Minibinder design against a Levilactobacillus DUF4352 domain-containing protein

The site on this DUF4352 domain-containing protein from Levilactobacillus poses a mixed chemical problem: greasy and aromatic side chains lie among charged groups and exposed backbone. A binder has to cover the former without stranding the latter away from water or hydrogen-bond partners. All structures and binding effects here are model predictions, not experimental findings.

Target sequence: MGGWRYHQVNAHIPQHPVEERFFQQQRWVEGRTVRFKIQQVKQRIRADVVAVTIHLFIEQKQPAHYGLKAGNFNLVENAWLNVPYMISNPASSMRHPSGKVFTDREKAAKGIKDAWLTFTVPKISYEQRLQPVRFSFLVPEQPQQFIKYSLYLPQSP

Starting design, an 88-residue binder with three helices: SRFRRFLRRFRRRLRRGAYQFFRALVRLGNSPEEIAEQLSKFAENSALEAILEFASDPDEAEEIRDVANEILDEILELVEELEDDDDD

Co-folded model of the target and the binder:
């Protein structure tokens, strides 16, 4: 086994069923611990990858566990793209409008964030999709109770 | 069983997706540390999605985690080879 501290998957079954709720771009979604709005989705095809960039406004109303893994206070780790069914790509970067990368402390901070999330998806994975690409955001409502907010992305150009 | 068929499909898709993602990250010039971090998140998020959709009890969730960890261990060995090799 390798020496990497990141090589263990710790996902667990939730204590409460997770409801999936679809939402619309350019409208605020009001959750109990977070409110957010996806303003814009860009997709850029390059050689072997598709870069999906999402303009996100998000307000953390309180510090909370942002996942089903203990100690997760980084809300961005609860956002992913579902490209082929069951396969979930993480964000590769979160940047300020200036282009500067958010620090871990900034990601965990309470308050309103204006951010650009970038997801890097292998082009072949994108081409093998059976359903439209879906942005998913797992948001805590109460301890051990979550809602998965989902948005189907526009078809690629 | 239905869960058994699902688990075989999940293993196949996760393995294929992990290798495709690994290759893309290498081609984009990411460091071995960055690649390992992204692959770990990929496996974690994919396992969580599978658990939310298909696991009916903790034992089924454990089986999904085991598959995800097996695939992650496999692909991280490739990342270690990158780290140990000063020349490509």
């Amino acid at each position: 086994m390798g020496g990497w501290r990141y090589h263990q998957v710790n996902a667990h079954i939730p204590q409460h069923p997770v409801e999936e709720r679809f939402f619309q771009q350019q409208r605020w979604v009001e959750g109990r611990t977070v409110r957010f709005k996806i303003q814009q989705v860009k997709q850029r095809i390059r050689a072997d990858v598709v870069a999906v960039t999402i303009h996100l406004f998000i307000e953390q109303k309180q510090p909370a566990h942002y996942g089903l893994k203990a100690g997760n206070f980084n809300l961005v780790e609860n956002a992913w793209l579902n490209v082929p069914y069951m396969i979930s790509n993480p964000a590769s970067s979160m940047r300020h409008p200036s282009g500067k990368v958010f620090t871990d402390r900034e990601k965990a901070a309470k308050g309103i964030k204006d951010a650009w999330l970038t997801f890097t998806v292998p082009k072949i994975s994108y081409e093998q999709r059976l359903q439209p690409v879906r942005f998913s955001f797992l948001v805590p409502e109460q301890p051990q109770q979550f809602i998965k907010y989902s948005l189907y992305l526009p078809q690629s150009p | 069983s239905r869960f058994r068929r699902f688990l075989r499909r999940f293993r196949r898709r996760l393995r294929r997706g992990a290798y495709q993602f690994f290759r893309a990250l290498v081609r984009l010039g990411n460091s071995p540390e960055e690649i390992a971090e992204q692959l770990s998140k990929f496996a974690e998020n994919s396992a969580l999605e599978a658990i939310l959709e298909f696991a009916s009890d903790p034992d089924e969730a454990e089986e999904i985690r085991d598959v995800a960890n097996e695939i992650l261990d496999e692909i991280l060995e490739l990342v270690e080879e990158l780290e140990d090799d000063d020349d490509d």

Each variant is made from the best design so far, the parent, and compared with it. Changes always refer to binder residues.

1. F10E/S46Y. F10 in helix 1 grazes target M86, and S46 in helix 2 hydrogen-bonds to the backbone of target S88. Bottom line: far poorer predicted binding. No reliable placement emerges. Tyrosine may be too large for a position so close to backbone, and glutamate is a poor partner for methionine.

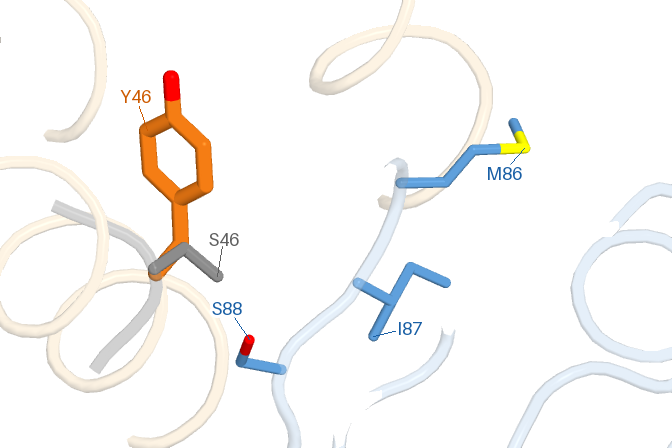
S46Y near target M86, I87 and S88, with the old side chain gray, the new one orange and target residues blue. Throughout, dashed lines are the polar contacts of just the one model drawn; a bond that most other predictions lack is treated as absent in the text.

2. E44D/A47K. In helix 2, E44 lies along target V9, N10 and A11, hydrogen-bonding to the N10 and A11 backbone, while A47 brushes V9 and A11. The variant is predicted to underperform the parent badly. The binder shifts, and neither new residue keeps a lasting contact. Aspartate may be too short to reach the loop, or lysine too long to fit beside it.

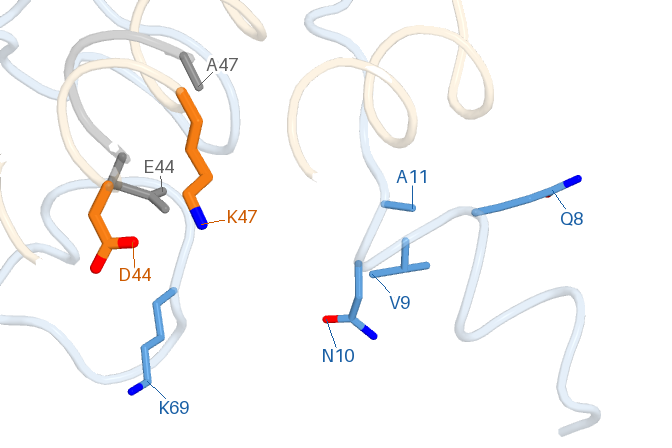
E44D/A47K with target Q8, V9, N10, A11 and K69.

3. Q38I/E44W/E80L. Q38 hydrogen-bonds to the backbone of target A91, E44 holds the target's V9–A11 loop, and E80 in helix 3 skims target M1 and W4. These changes are expected to make the design bind much worse. Its position becomes uncertain, plausibly because two backbone-binding polar side chains give way to hydrophobic ones.

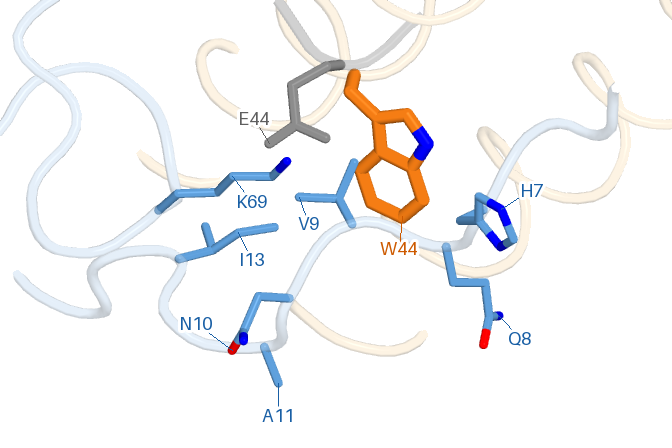
E44W beside target H7 through A11, I13 and K69.

4. A43G/A47K. Both helix 2 alanines sit lightly against target V9, and A47 also against A11. In simulations, the variant is predicted to bind far less favorably than the parent. Neither replacement holds a contact, the binder moves, and E44 leaves target V9. Glycine may loosen the helix. Since A47K also appears in variant 2, crowding by lysine is a suspect, though it is never tested alone.

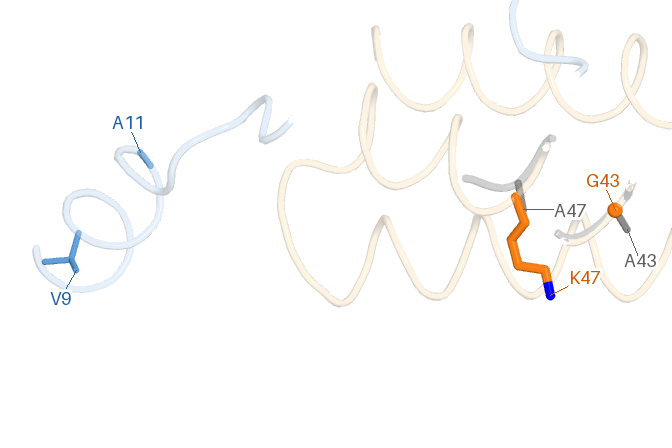
A43G/A47K with target V9 and A11.

5. E44D/R65G. E44 and R65, the latter in helix 3, both rest on target V9 and N10 and hydrogen-bond to the A11 backbone. The predicted result is far poorer binding. The complex has no dependable arrangement. Shortening one side chain and removing the other probably releases the loop from both helices.

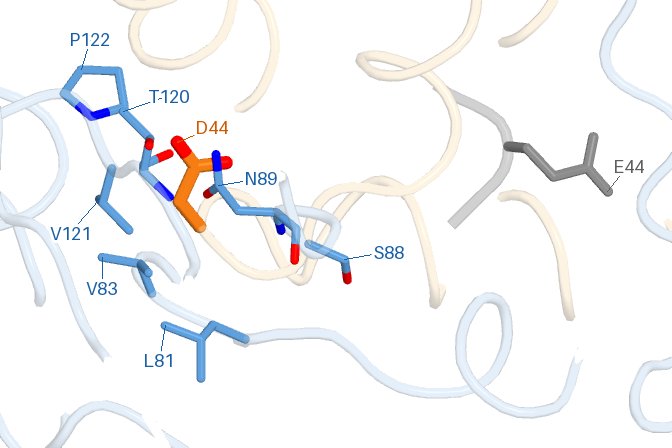
E44D, with the variant laid onto the parent's pose, and target L81, V83, S88, N89 and T120 through P122.

6. L28F/L72H. L28 in helix 1 contacts target V49, and L72 in helix 3 contacts target H7. As modelled, the variant falls far short of the parent. It cannot be placed with confidence, so contacts offer no explanation. Rigid rings may fit poorly where the leucines sit.

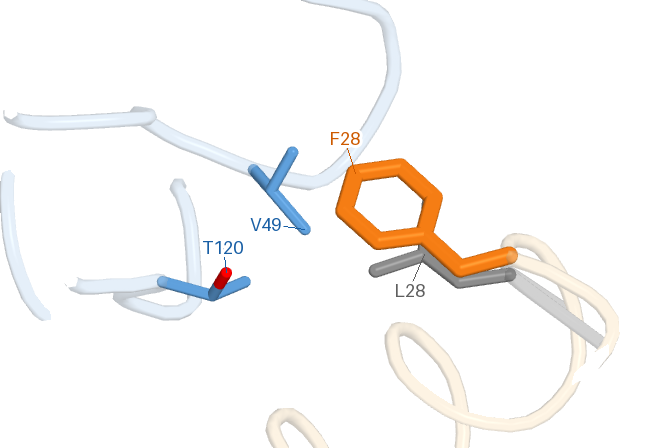
L28F with target V49 and T120.

7. A36Y/L48T/A55I. In helix 2, A36 touches target W4 and L48 nestles among target A11, L68 and W80; A55, in a loop, grazes target I13. The changes make predicted binding much worse. In a shifted complex, Y36 has no stable partner, T48 keeps only L68, and I55 meets target P17. Threonine probably covers this hydrophobic patch less well than leucine.

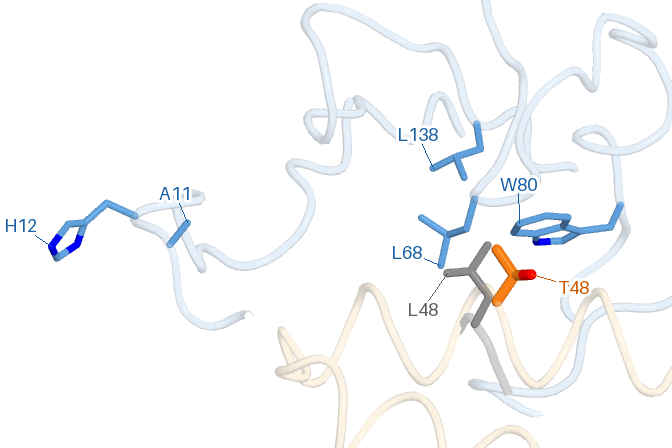
L48T among target A11, H12, L68, W80 and L138.

8. F42I/S46T. F42 in helix 2 spreads over target I87 through P90, and S46 bonds to the target S88 backbone. In simulations, the variant is predicted to bind more favorably, and it becomes the parent. I42 touches only I87, while T46 keeps the hydrogen bond. The binder resettles: R13 and R16 reach target Y85, and F21 reaches target V83, although some other helix 1 contacts go. A smaller residue at 42 may allow this seating, but the two changes cannot be separated.

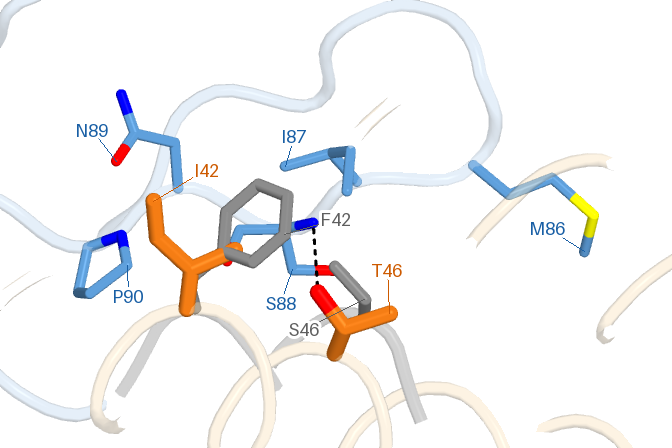
F42I/S46T along target M86 through P90.

9. E44R/E49R. In the new parent, E44 forms a salt bridge with target K69. E49, also in helix 2, hydrogen-bonds to target W80, N82 and S88 and pairs with target K148. Bottom line: poorer predicted binding. R44 puts positive charge near K69, and R49 lies against W80 and S88 without the polar bonds. Both reversals probably clash with the target's lysines.

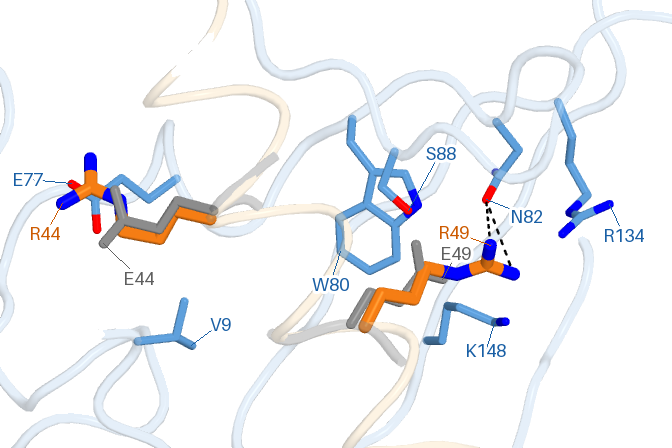
E44R/E49R with target V9, E77, W80, N82, S88, R134 and K148.

10. Q20E/L48I. Q20 in helix 1 rests on target Y85 and I124, and L48 on target L68 and K69. The variant is predicted to underperform the parent. E20 trades its partners for target P122, I48 keeps the same ones, and N45 loses its bond to the target S88 backbone. A charge beside this largely nonpolar patch is a likely cost, though isoleucine's branching may also matter.

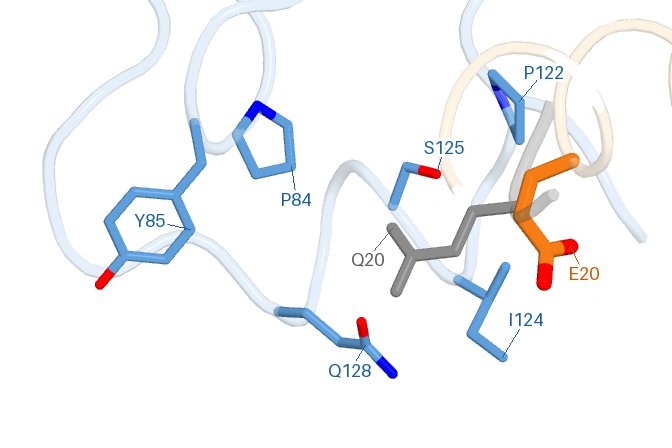
Q20E near target P84, Y85, P122, I124, S125 and Q128.

11. F6I/L52F/N69D. F6 in helix 1 touches target M86, L52 in helix 2 touches target P14 and L68, and N69 has no lasting partner in this parent. The changes are expected to make the design bind much worse. F52 adds target L138 and F146, but I6 leaves M86, D69 stays unengaged, and E53 loses its salt bridge to target K148. Those losses may outweigh the ring's wider reach.

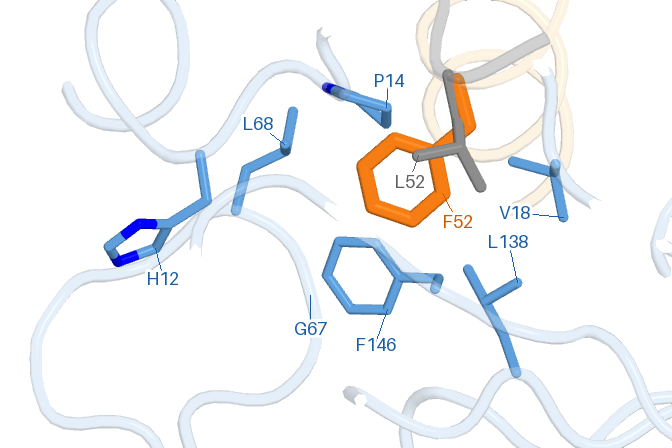
L52F among target H12, P14, V18, G67, L68, L138 and F146.

12. N45K/E49D. N45 in helix 2 bonds to the target S88 backbone and touches target P90; E49 engages target W80, N82, S88 and K148. In the modelled complex, the variant is expected to bind more favorably than the parent, and both changes carry forward. K45 lies along W80 and S88 and hydrogen-bonds to the target E77 backbone. D49 retains the polar network and sits snugly against S88. The shorter acid may make the same bonds with less flexibility to lose, though lysine could also contribute.

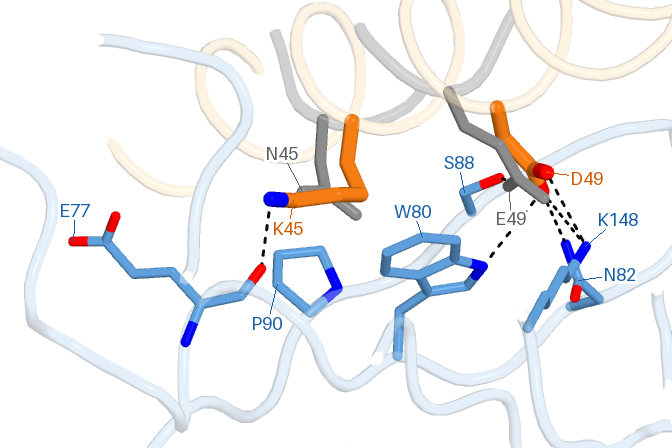
N45K/E49D with target E77, W80, N82, S88, P90 and K148.

13. Q20L/E53H/P58E. Q20 contacts target Y85 and I124, while E53 in helix 2 and P58 in helix 3 have no consistent partners. The prediction is improved binding, making this the parent. L20 adds target P122. H53 touches target E20 and hydrogen-bonds to target K148. E58 lies against target H12 and I13, bonding to H12 and the I13 backbone, and E44 regains target V9 and the N10 backbone. Better nonpolar cover and new polar bonds could both help.

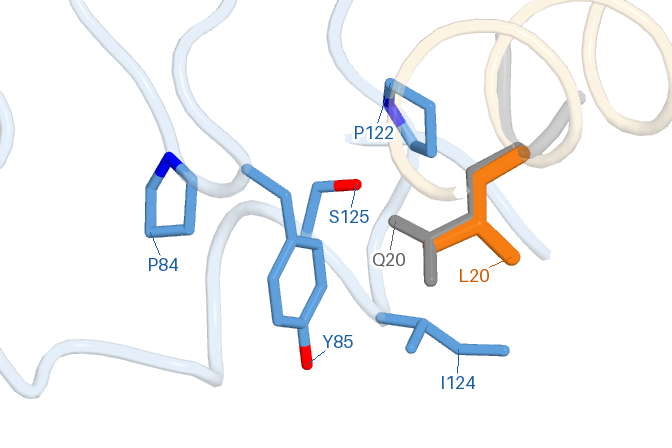
Q20L with target P84, Y85, P122, I124 and S125.

14. L20F/K45L. L20 covers target Y85, P122 and I124; K45 touches target W80 and S88 and bonds to the E77 backbone. The variant is predicted to perform about like the parent, which stays. F20 keeps the same partners, and L45 rests on target W80 and P90 without the hydrogen bond. Unless the changes offset each other, nonpolar contact seems sufficient at both positions.

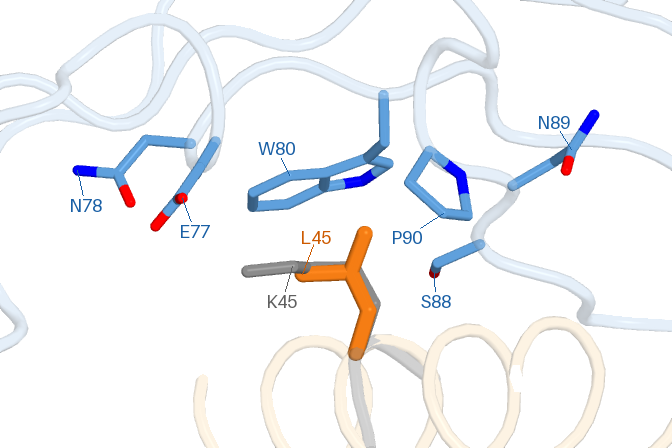
K45L with target E77, N78, W80 and S88 through P90.

15. G17T/L28M/I42T. G17 in helix 1 skims target Y85 and I87, L28 touches target V49, and I42 touches I87. The changes make predicted binding worse. T17 meets I87 and M28 keeps V49, but T42 only brushes the strand. R13 and R16 leave Y85, and F10 leaves target M86. Added bulk at 17 may displace helix 1, and threonine at 42 offers I87 less hydrophobic surface.

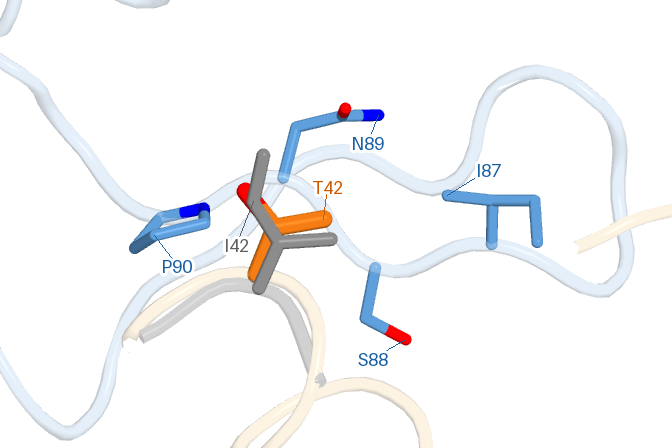
I42T beside target I87 through P90.

16. F21L/D49H. F21 in helix 1 sits among target V83, I87, N89, V121 and P122, and D49 links target W80, N82, S88 and K148. In simulations, the variant is predicted to bind far less favorably than the parent. L21 retains only P122. H49 hydrogen-bonds to S88 and K148 but loses W80, N82 and the salt bridge. Probably leucine underfills the hollow and histidine cannot stand in for a carboxylate.

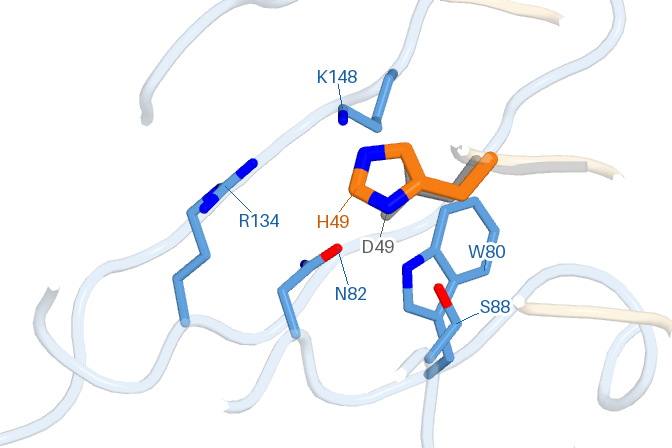
D49H with target W80, N82, S88, R134 and K148.

17. F10W/E33V. F10 rests on target M86, and E33 in helix 2 grazes target W4. Bottom line: predicted binding is about the same, so the parent stays. W10 keeps M86 and V33 has no firm contact. As the binder shifts, L14 gains target I87, while F6 leaves M86 and A36 leaves W4. The gains and losses may roughly cancel.

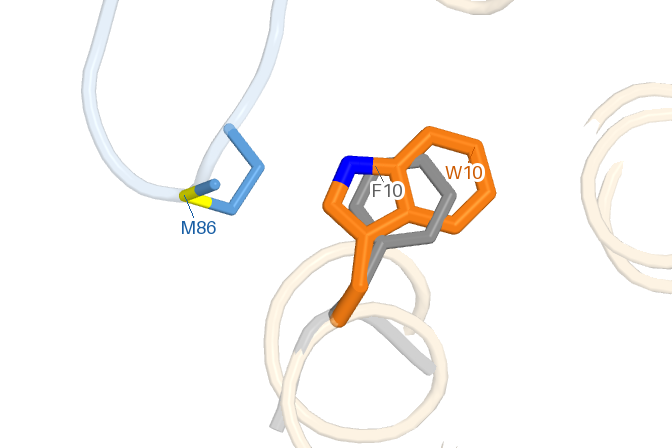
F10W beside target M86.

The best design is variant 13, which carries Q20L/F42I/N45K/S46T/E49D/E53H/P58E. Its interface is modelled with confidence, and it is predicted to bind far better than the start.

Final sequence: SRFRRFLRRFRRRLRRGAYLFFRALVRLGNSPEEIAEQLSKIAEKTALDAILHFASDEDEAEEIRDVANEILDEILELVEELEDDDDD

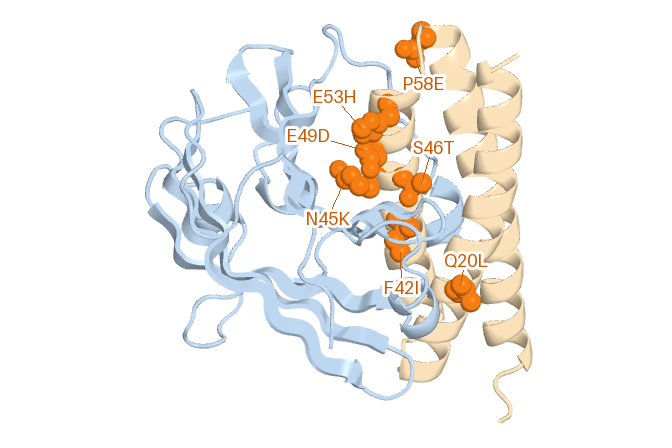
The whole final complex, with the target pale blue, the binder pale orange and side chains that differ from the start as orange spheres.

Because changes come in groups, what this target wants at any one position is an inference. On helix 1, the predictions favor aromatic residues at 6 and 10 against target M86, leucine or phenylalanine at 20 over target Y85, P122 and I124, and phenylalanine at 21 in the neighboring hollow.

On helix 2, they favor isoleucine at 42 against target I87, a small hydroxyl side chain at 46 for the target S88 backbone, and an acid at 49, best seen as aspartate, for target W80, N82, S88 and K148. Position 45 accepts lysine or leucine against W80. The favored design keeps leucines at 48 and 52 and has H53 beside K148. It holds the target's V9–I13 loop through E44, E58 and R65, whose long polar side chains reach its backbone.

The predictions disfavor variants that replace E44, remove the acid at 49, put a charge at 10 or 20, shrink F21, or add bulk at 17, 46 or 47. Extra contacts in one place, as with F52, do not assure better predicted binding when others are lost.